# Side-chain swaps in an antibody Fv against a Holdemanella CPCC protein

Target, a cysteine-rich CPCC domain-containing protein from Holdemanella (possibly a single domain of it): MCPVCGKYRFTGCGSFDICKFCGWEDDDLMEDNPDYSGGANDLSLNDFRKEYQKKIQENPNYKWIIEVDKKRK

Starting antibody Fv: VH: EVKLVESGGGLVQPGGSRKLSCAASGFTSSLDDEAWVRQAPGKGPEWVAFISYNGKRKYYADTVTGRFTISRENAKNTLYLEMSSLRSEDTAMYYCARIPAGPGLGMLLYYWGQGTSVTVSS VL: DVVMTQTPLSLPVSLGDQASISCRSSQSLLDGQRNTNLHWYLQKPGQSPKLLIYKVSNRFSGVPDRFSGSGSGTDFTLKISRVEAEDLGVYFCSQRTGASYTFGGGTKLEIK

A model of the two together, with the target as the first chain:
Amino acid sequence: MCPVCGKYRFTGCGSFDICKFCGWEDDDLMEDNPDYSGGANDLSLNDFRKEYQKKIQENPNYKWIIEVDKKRK
Amino acid sequence: EVKLVESGGGLVQPGGSRKLSCAASGFTSSLDDEAWVRQAPGKGPEWVAFISYNGKRKYYADTVTGRFTISRENAKNTLYLEMSSLRSEDTAMYYCARIPAGPGLGMLLYYWGQGTSVTVSS
Amino acid sequence: DVVMTQTPLSLPVSLGDQASISCRSSQSLLDGQRNTNLHWYLQKPGQSPKLLIYKVSNRFSGVPDRFSGSGSGTDFTLKISRVEAEDLGVYFCSQRTGASYTFGGGTKLEIK
């Protein structure tokens, strides 16, 4: 399960799949070391969790799906 | 500074086997992922294999799956590539690469060795 | 599979010219943190590739400011404002998706 949102099942630990709900990339180095930054994700796991909670508070229906391709004005 | 030195290349007949080694020295981290990248003459680099920092996750290019095995000995700071069922298409310079964990790096192939040549010819 | 396409294949220039090299990906390179894992390498004869630019526009340590990278999504450009003799070689773009990396076929920068 995605360690950020809990809504997406990865194929295994360290799959490097991207969670379709929150955008977390499944990197077991960063999941084993939740305050460590600089793996597949720029934010550490704990910081990514904080940013995700902010996004949910601002928009409870927030979903990550490559936001650049979906940001149409 | 990290230095990477590959060894174990050479001439091999089709269907043969080789084991490449990559010795790392200098400032290295126990959190570094590692990879092998090859380059055929006159062509762009081709990623071959990836191994996670703890050795638990291994990924291979489709072109080598089932024939090559990546491994590492962290106590010796050494990366390996076992190659079997070699084909002429495997002829290339083989580089090891080190992927440091650090802010903003995004699993970058940061350090490269000088390469060891593998030639598959009868 | 993400395919990286470079143009031109060969770029003859005079010293002091501006050079521009294009790289296109078969799909968008944005990740979940809005980062783009698009990098540029220079390979001189007899050497391994050397990192020049990472994540589109960040110059690697020791790389002169005459090198710059730009682009987004699928279209990326490396520019050299004033080509010097030490800049000659083959330039490669690359990308990462998961534990997989793909490279462009290269652009040879050469003095005519």
């Amino acid at each position: 399960m995605c360690p950020v949102c809990g809504k997406y099942r990865f194929t295994g630990c360290g799959s490097f799949d991207i969670c379709k709900f929150c955008g977390w990339e499944d990197d077991d180095l960063m999941e084993d070391n939740p305050d460590y930054s600089g793996g597949a994700n720029d934010l550490s796991l704990n910081d990514f969790r904080k940013e995700y909670q902010k996004k949910i508070q601002e928009n409870p229906n927030y979903k990550w799906i490559i936001e650049v391709d979906k940001k149409r004005k | 500074e990290v230095k990477l030195v590959e060894s174990g290349g050479g001439l091999v007949q089709p269907g043969g086997s080789r084991k490449l080694s990559c010795a790392a020295s200098g400032f290295t981290s126990s959190l570094d992922d590692e990879a092998w990248v090859r380059q055929a003459p006159g062509k762009g680099p081709e990623w071959v294999a990836f191994i996670s920092y703890n050795g638990k996750r291994k990924y291979y290019a489709d072109t080598v799956t089932g024939r090559f095995t990546i491994s590492r000995e962290n106590a010796k700071n050494t990366l390996y590539l076992e190659m079997s069922s070699l084909r002429s298409e495997d002829t290339a310079m083989y580089y090891c690469a080190r992927i440091p964990a650090g802010p903003g790096l995004g699993m970058l192939l940061y350090y490269w060795g000088q390469g060891t040549s593998v030639t598959v010819s009868s | 599979d993400v395919v990286m396409t470079q143009t031109p294949l060969s770029l003859p220039v005079s010293l002091g010219d501006q050079a521009s090299i294009s790289c296109r990906s078969s799909q968008s390179l944005l990740d979940g943190q809005r980062n783009t894992n698009l990098h540029w390498y220079l390979q001189k004869p007899g050497q391994s590739p050397k990192l020049l630019i990472y994540k589109v526009s960040n110059r690697f340590s020791g790389v002169p400011d005459r090198f710059s990278g730009s682009g987004s999504g699928t279209d990326f450009t490396l520019k050299i404002s004033r080509v010097e003799a030490e800049d000659l070689g083959v330039y490669f773009c690359s990308q990462r998706t998961g534990a997989s990396y793909t490279f462009g076929g290269g652009t040879k920068l050469e003095i005519k």

The heavy chain meets target Phe16 on a strand, Leu29 and Asp32 on a helix, and the loops around Cys13 and Tyr36. The light chain forms salt bridges to target Glu25, Asp42 and Glu67. Numbering is sequential along each chain. All structures and binding effects here are computed, and only experiments could confirm them. Each variant is compared with the parent sequence, the best design up to that point.

## The heavy-chain loops

The first swap is heavy p.Gly106Lys in CDR-H3, where the glycine lightly brushes target Gly38 and Gly39. This variant is a poorer predicted binder and is set aside. The model cannot place it reliably, perhaps because a long side chain has little room against this target loop.

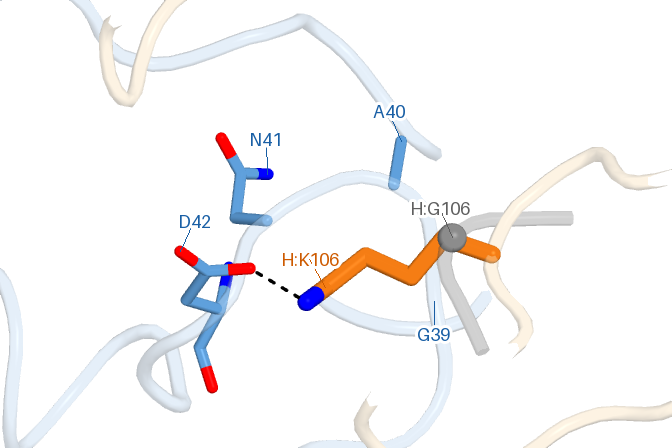
Heavy p.Gly106Lys near target Gly39 to Asp42, with the old side chain in gray, the new one in orange and target residues in blue. These views use one predicted model apiece and draw its polar contacts as dashes; some don't hold up in repeat predictions, and the text doesn't count them.

Heavy p.Tyr53Gln is paired with light p.Leu30Phe. Tyr53, in CDR-H2, rests against target Leu29 and hydrogen-bonds to Asp32, while Leu30, in CDR-L1, grazes target Val68. Predicted affinity is far lower, so the parent sequence stays. No dependable complex emerges. Losing the aromatic ring is a plausible cause, but the bulkier light-chain residue could also contribute.

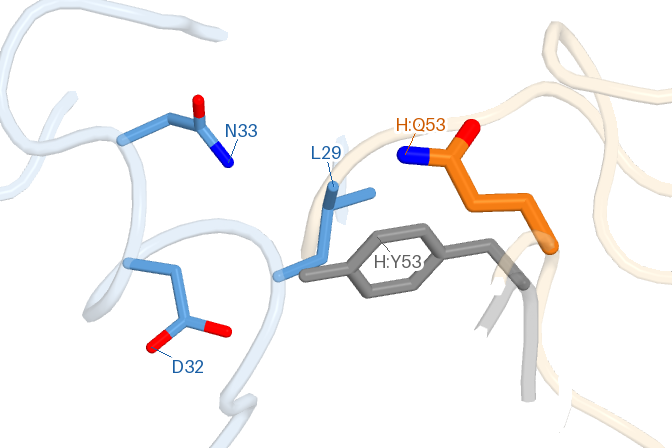
Heavy p.Tyr53Gln overlaid on the parent's pose, with target Leu29, Asp32 and Asn33.

The next variant combines heavy p.Tyr53Val, p.Gly102Asn and p.Gly106Trp. Besides the contacts of Tyr53 and Gly106 already described, Gly102 shares a backbone hydrogen bond with target Gly38. By the model, the variant is much less likely to bind, and it is dropped. Its placement is uncertain. Valine probably cannot reach Asp32, and the glycine replacements may crowd CDR-H3, but these effects cannot be separated.

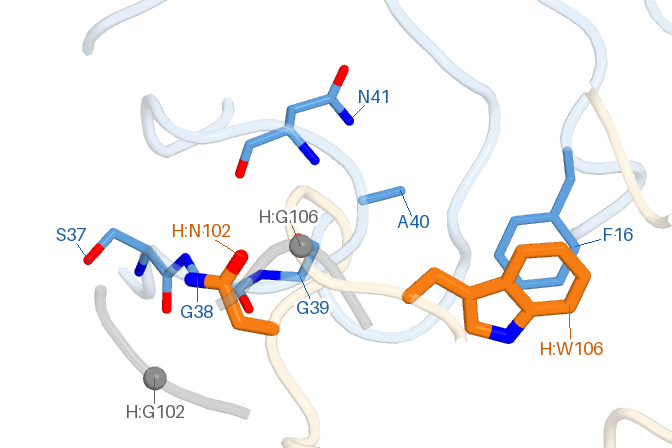
Heavy p.Gly102Asn and p.Gly106Trp overlaid on the parent's pose, with target Phe16 and Ser37 to Asn41.

Heavy p.Asp33Gln and p.Arg57His come together. Asp33, in CDR-H1, has no consistent target contact, and Arg57, in CDR-H2, lies against target Cys13 and hydrogen-bonds to its backbone. The variant is expected to be a stronger binder and becomes the parent sequence. His57 keeps those contacts, adds packing with target Gly14 and Asp28, and hydrogen-bonds to Asp28. Gln33 skims target Phe16, Asp27 and Leu29. Removing a negative charge near an acidic surface may help, though neither swap is tested alone.

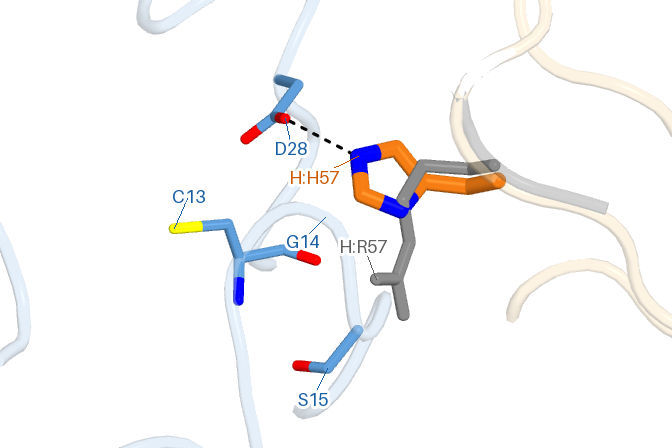
Heavy p.Arg57His with target Cys13, Gly14, Ser15 and Asp28.

## Contacts across both chains

Heavy p.Tyr53Phe and p.Ala101Pro accompany light p.Gly98Ala. Tyr53 still engages target Leu29 and Asp32, Ala101 contacts target Tyr36 through packing and a backbone hydrogen bond, and Gly98 in CDR-L3 just reaches target Phe16 and Glu25. Predicted affinity is lower, and the swaps are not kept. The binder shifts, with Phe53 against target Leu29, Asn33 and Tyr36, Pro101 against Tyr36, and Ala98 against Phe16. Phenylalanine lacks the hydroxyl and proline the backbone NH, so lost hydrogen bonds may outweigh the new packing. Heavy Phe50 also loses target Phe16.

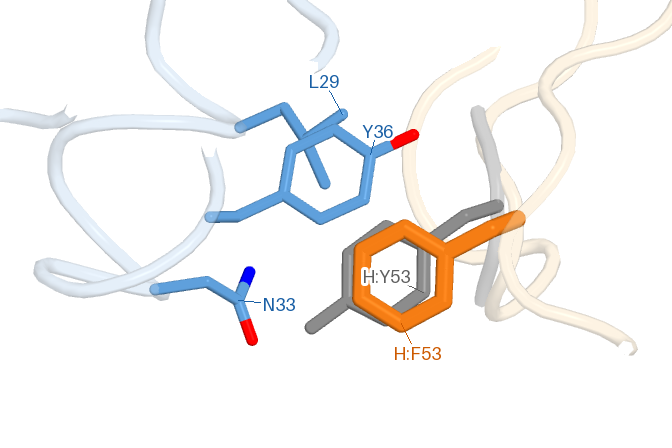
Heavy p.Tyr53Phe with target Leu29, Asn33 and Tyr36, the old binder overlaid on the new pose.

Light p.Arg34Lys and p.Arg96Met alter two charged contacts. Arg34, in CDR-L1, forms a salt bridge with target Glu67, close to the like charges of Lys55 and Lys71. Arg96, in CDR-L3, pairs with target Glu25 and hydrogen-bonds to the Ala40 backbone. The result is a far poorer predicted binder, which is discarded. It has no reliable pose. Lysine retains a charge whereas methionine does not, making position 96 the likelier cause.

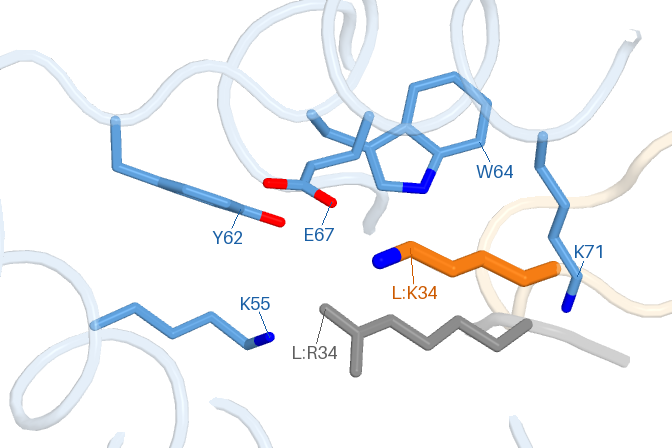
Light p.Arg34Lys with target Lys55, Trp64, Glu67 and Lys71.

Heavy p.His57Tyr is combined with heavy p.Pro103Thr. His57 has its packing and hydrogen bonds around target Cys13 and Asp28, and Pro103 grazes target Ser37 and Gly38. Predicted affinity is essentially unchanged, and the parent sequence stands. Tyr57 covers the same residues without the hydrogen bonds, while Thr103 makes no lasting contact. Packing may suffice at position 57, or new CDR-H3 backbone bonds may compensate.

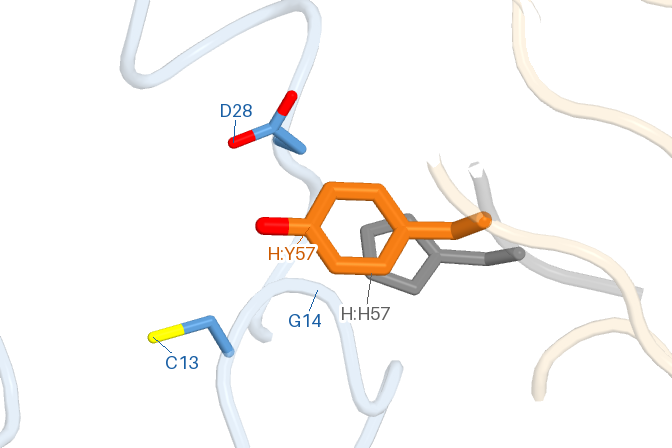
Heavy p.His57Tyr with target Cys13, Gly14 and Asp28.

## CDR-L1 and CDR-H3

Light p.Asp31Thr replaces a residue in marginal contact with target Trp64 and Val68. The variant is about as likely to bind, by the model, and is not adopted. Thr31 only brushes Trp64, which suggests that this side chain contributes little in the present pose.

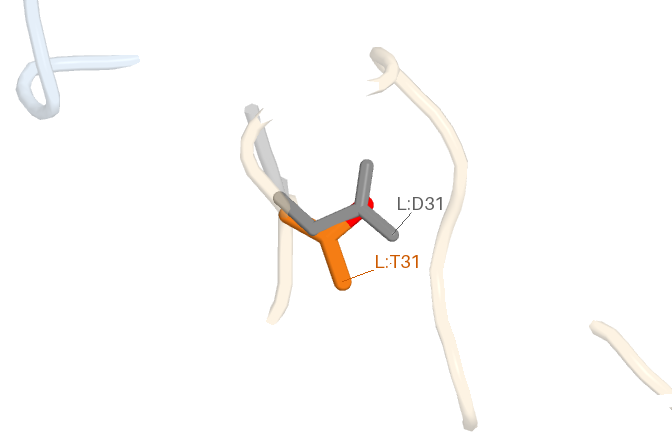
Light p.Asp31Thr, with no target residue near enough to be drawn.

Heavy p.Gly106Asp joins light p.Arg34Glu and p.Asn35Gly. Gly106 skims target Gly39, Arg34 pairs with target Glu67, and Asn35 hydrogen-bonds to target Asp42. This variant is expected to be a much weaker binder and goes no further. The model finds no trustworthy arrangement. Adding two carboxylates against an acidic site while removing the Asp42 bond could explain this, although no single swap can be blamed.

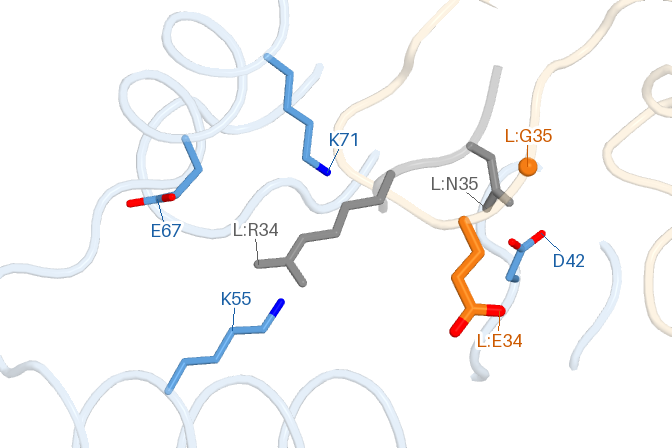
Light p.Arg34Glu and p.Asn35Gly with target Asp42, Lys55, Glu67 and Lys71.

Light p.Leu30Met is tested with light p.Arg96Met. Leu30 now leans on target Lys71, and Arg96 holds target Glu25 and Ala40. Predicted affinity is again far lower, leaving the parent sequence in place. The complex is poorly defined. Both variants carrying Met96 fare this way, which points to the Glu25 salt bridge without isolating it.

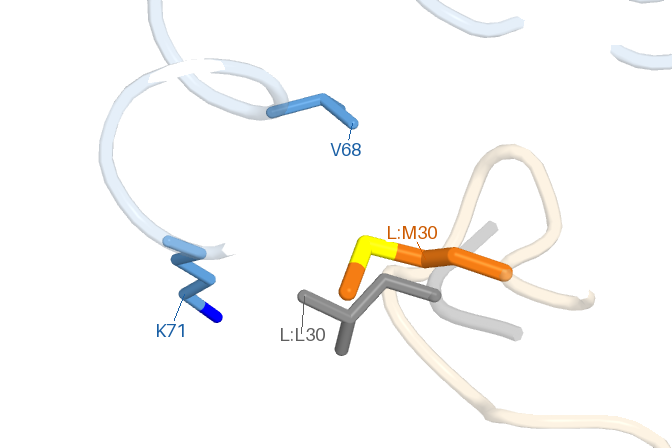
Light p.Leu30Met with target Val68 and Lys71.

Heavy p.Pro103Ser removes the proline that lightly touches target Ser37 and Gly38. The variant is a comparable predicted binder and is not carried forward. Ser103 has no consistent contact, and the loop trades backbone hydrogen bonds as it does with threonine. The position appears to tolerate small polar residues.

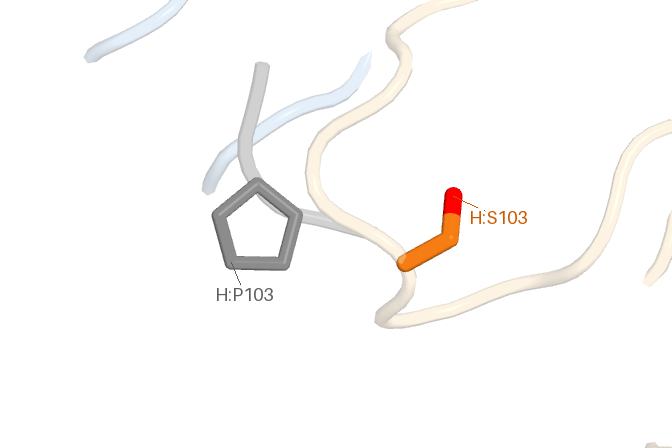
Heavy p.Pro103Ser, the old binder overlaid on the new pose, with no target residue near enough to be drawn.

Light p.Gly32Leu adds a side chain where glycine grazes target Gly23 and Trp64. By the model, this variant is more likely to bind, and it becomes the parent sequence. Leu32 only skims target Ile18, but its neighbors rearrange. Light Asp31 gains a salt bridge to target Arg72, and light Arg34 reaches target Cys22 and Gly23, while light Gln33 releases target Asn41. The benefit probably comes from reshaping CDR-L1.

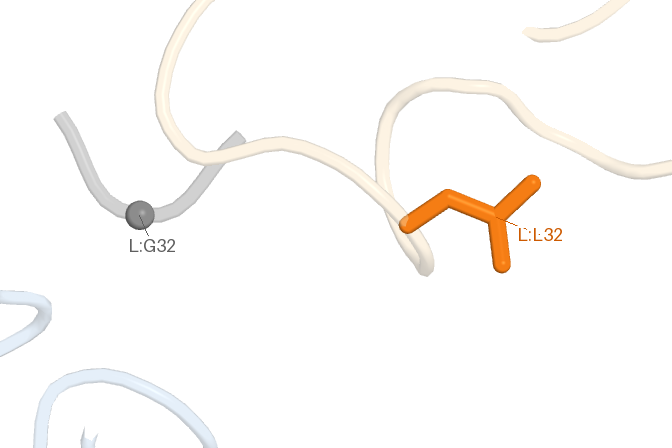
Light p.Gly32Leu, the old binder overlaid on the new pose, with no target residue near enough to be drawn.

Heavy p.Pro100Val changes a CDR-H3 residue that has only a glancing contact with target Gly38. It gives a much poorer predicted binder and is rejected. Val100 makes no steady contact, and CDR-L1 loses its new links to target Arg72, Cys22 and Gly23. Local contacts do not explain so large an effect, but the proline may hold CDR-H3 in shape.

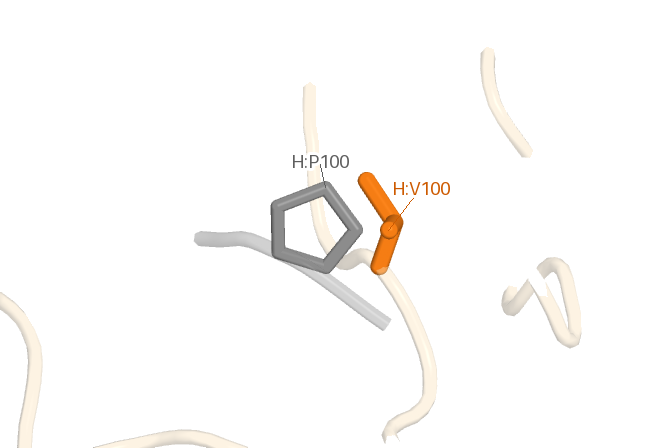
Heavy p.Pro100Val, with no target residue near enough to be drawn.

## CDR-H2 and neighboring loops

Heavy p.His57Arg restores the starting residue, alongside heavy p.Gly102Arg. His57 lies against target Cys13, Gly14 and Asp28 and hydrogen-bonds to Asp28, while Gly102 brushes target Ser37 and Gly38. Predicted affinity is higher, and this variant takes over as the parent sequence. Arg57 forms a salt bridge with Asp28 and bonds to the Cys13 backbone, whereas Arg102 remains peripheral. Light Ser28 and Leu30 now engage target Arg72. Added positive charge may suit the acidic target, but the earlier gain with His57 shows that arginine cannot simply be credited.

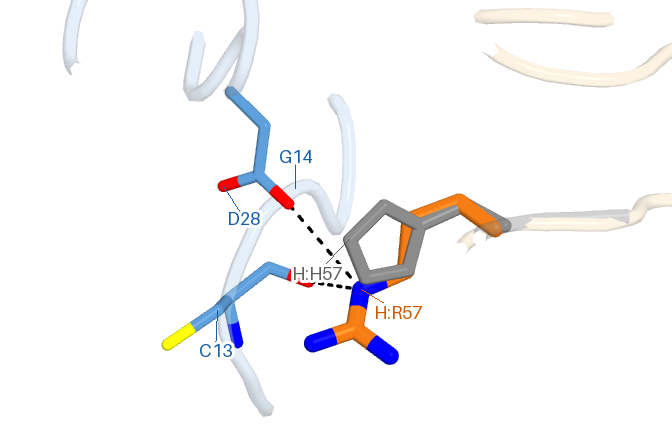
Heavy p.His57Arg with target Cys13, Gly14 and Asp28.

Heavy p.Tyr59Phe and p.Ala101Met are combined with light p.Leu30Ile. Tyr59 hydrogen-bonds to the target Gly14 backbone and rests on Phe16. Ala101 contacts target Tyr36, and Leu30 lies along target Lys71 and Arg72. The variant is a better predicted binder and is kept. Met101 spreads across target Leu29, Met30, Tyr36 and Gly38, and Phe59 covers Ser15 and Phe16. Heavy Arg57 takes over the Gly14 bond, giving up Asp28, and Ile30 retains Lys71 and a backbone bond to Arg72. Wider hydrophobic contact is a likely reason, though the swaps are not separated.

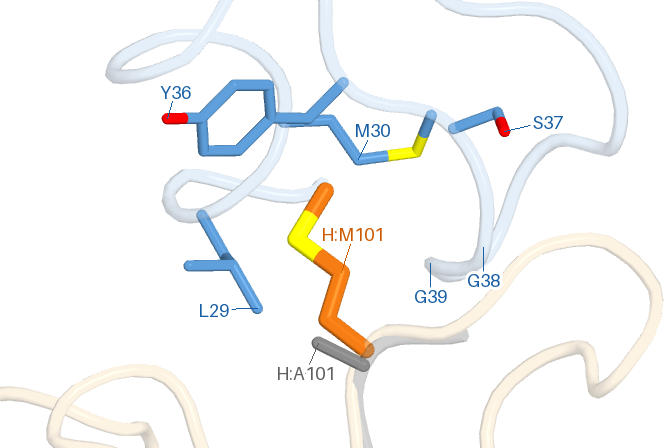
Heavy p.Ala101Met with target Leu29, Met30, Tyr36 and Gly38.

## The resulting interface

This last variant is the best overall and a far better predicted binder than the start: VH: EVKLVESGGGLVQPGGSRKLSCAASGFTSSLDQEAWVRQAPGKGPEWVAFISYNGKRKFYADTVTGRFTISRENAKNTLYLEMSSLRSEDTAMYYCARIPMRPGLGMLLYYWGQGTSVTVSS VL: DVVMTQTPLSLPVSLGDQASISCRSSQSLIDLQRNTNLHWYLQKPGQSPKLLIYKVSNRFSGVPDRFSGSGSGTDFTLKISRVEAEDLGVYFCSQRTGASYTFGGGTKLEIK

It carries heavy p.Asp33Gln, p.Tyr59Phe, p.Ala101Met and p.Gly102Arg, with light p.Leu30Ile and p.Gly32Leu. In its confidently modelled complex, light Leu32 sits against target Glu67, Val68 and Lys71, and light Arg34 pairs with target Glu25.

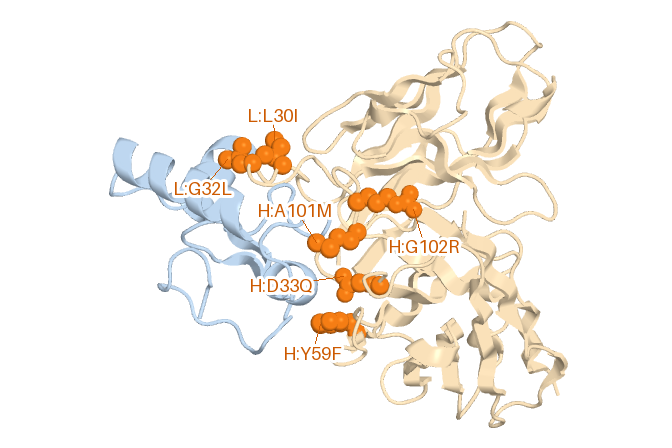
The final complex, with the target in pale blue, the binder in pale orange and side chains that differ from the start as orange spheres.

The predictions favor nonpolar cover for two target patches. Phe16 is met by heavy Phe50, Phe59 and Met107 and light Ala99, and the Leu29 and Tyr36 surface by heavy Leu31 and Met101. Tyrosine at heavy 53 supplies both a ring for Leu29 and a hydroxyl for Asp32. The target's acidic residues suit positive or hydrogen-bonding partners: light Arg34 and Arg96 at Glu25, and light Asn35 and Lys55 at Asp42. Aliphatic residues at light 30 and 32 suit the target helix bearing Lys71.

Heavy 57 and 103 appear more tolerant. The predictions argue against replacing heavy Pro100 with valine or putting lysine at heavy 106. Evidence from combined swaps also discourages other side chains at heavy 106, added negative charge, and the loss of heavy Tyr53 or light Arg96.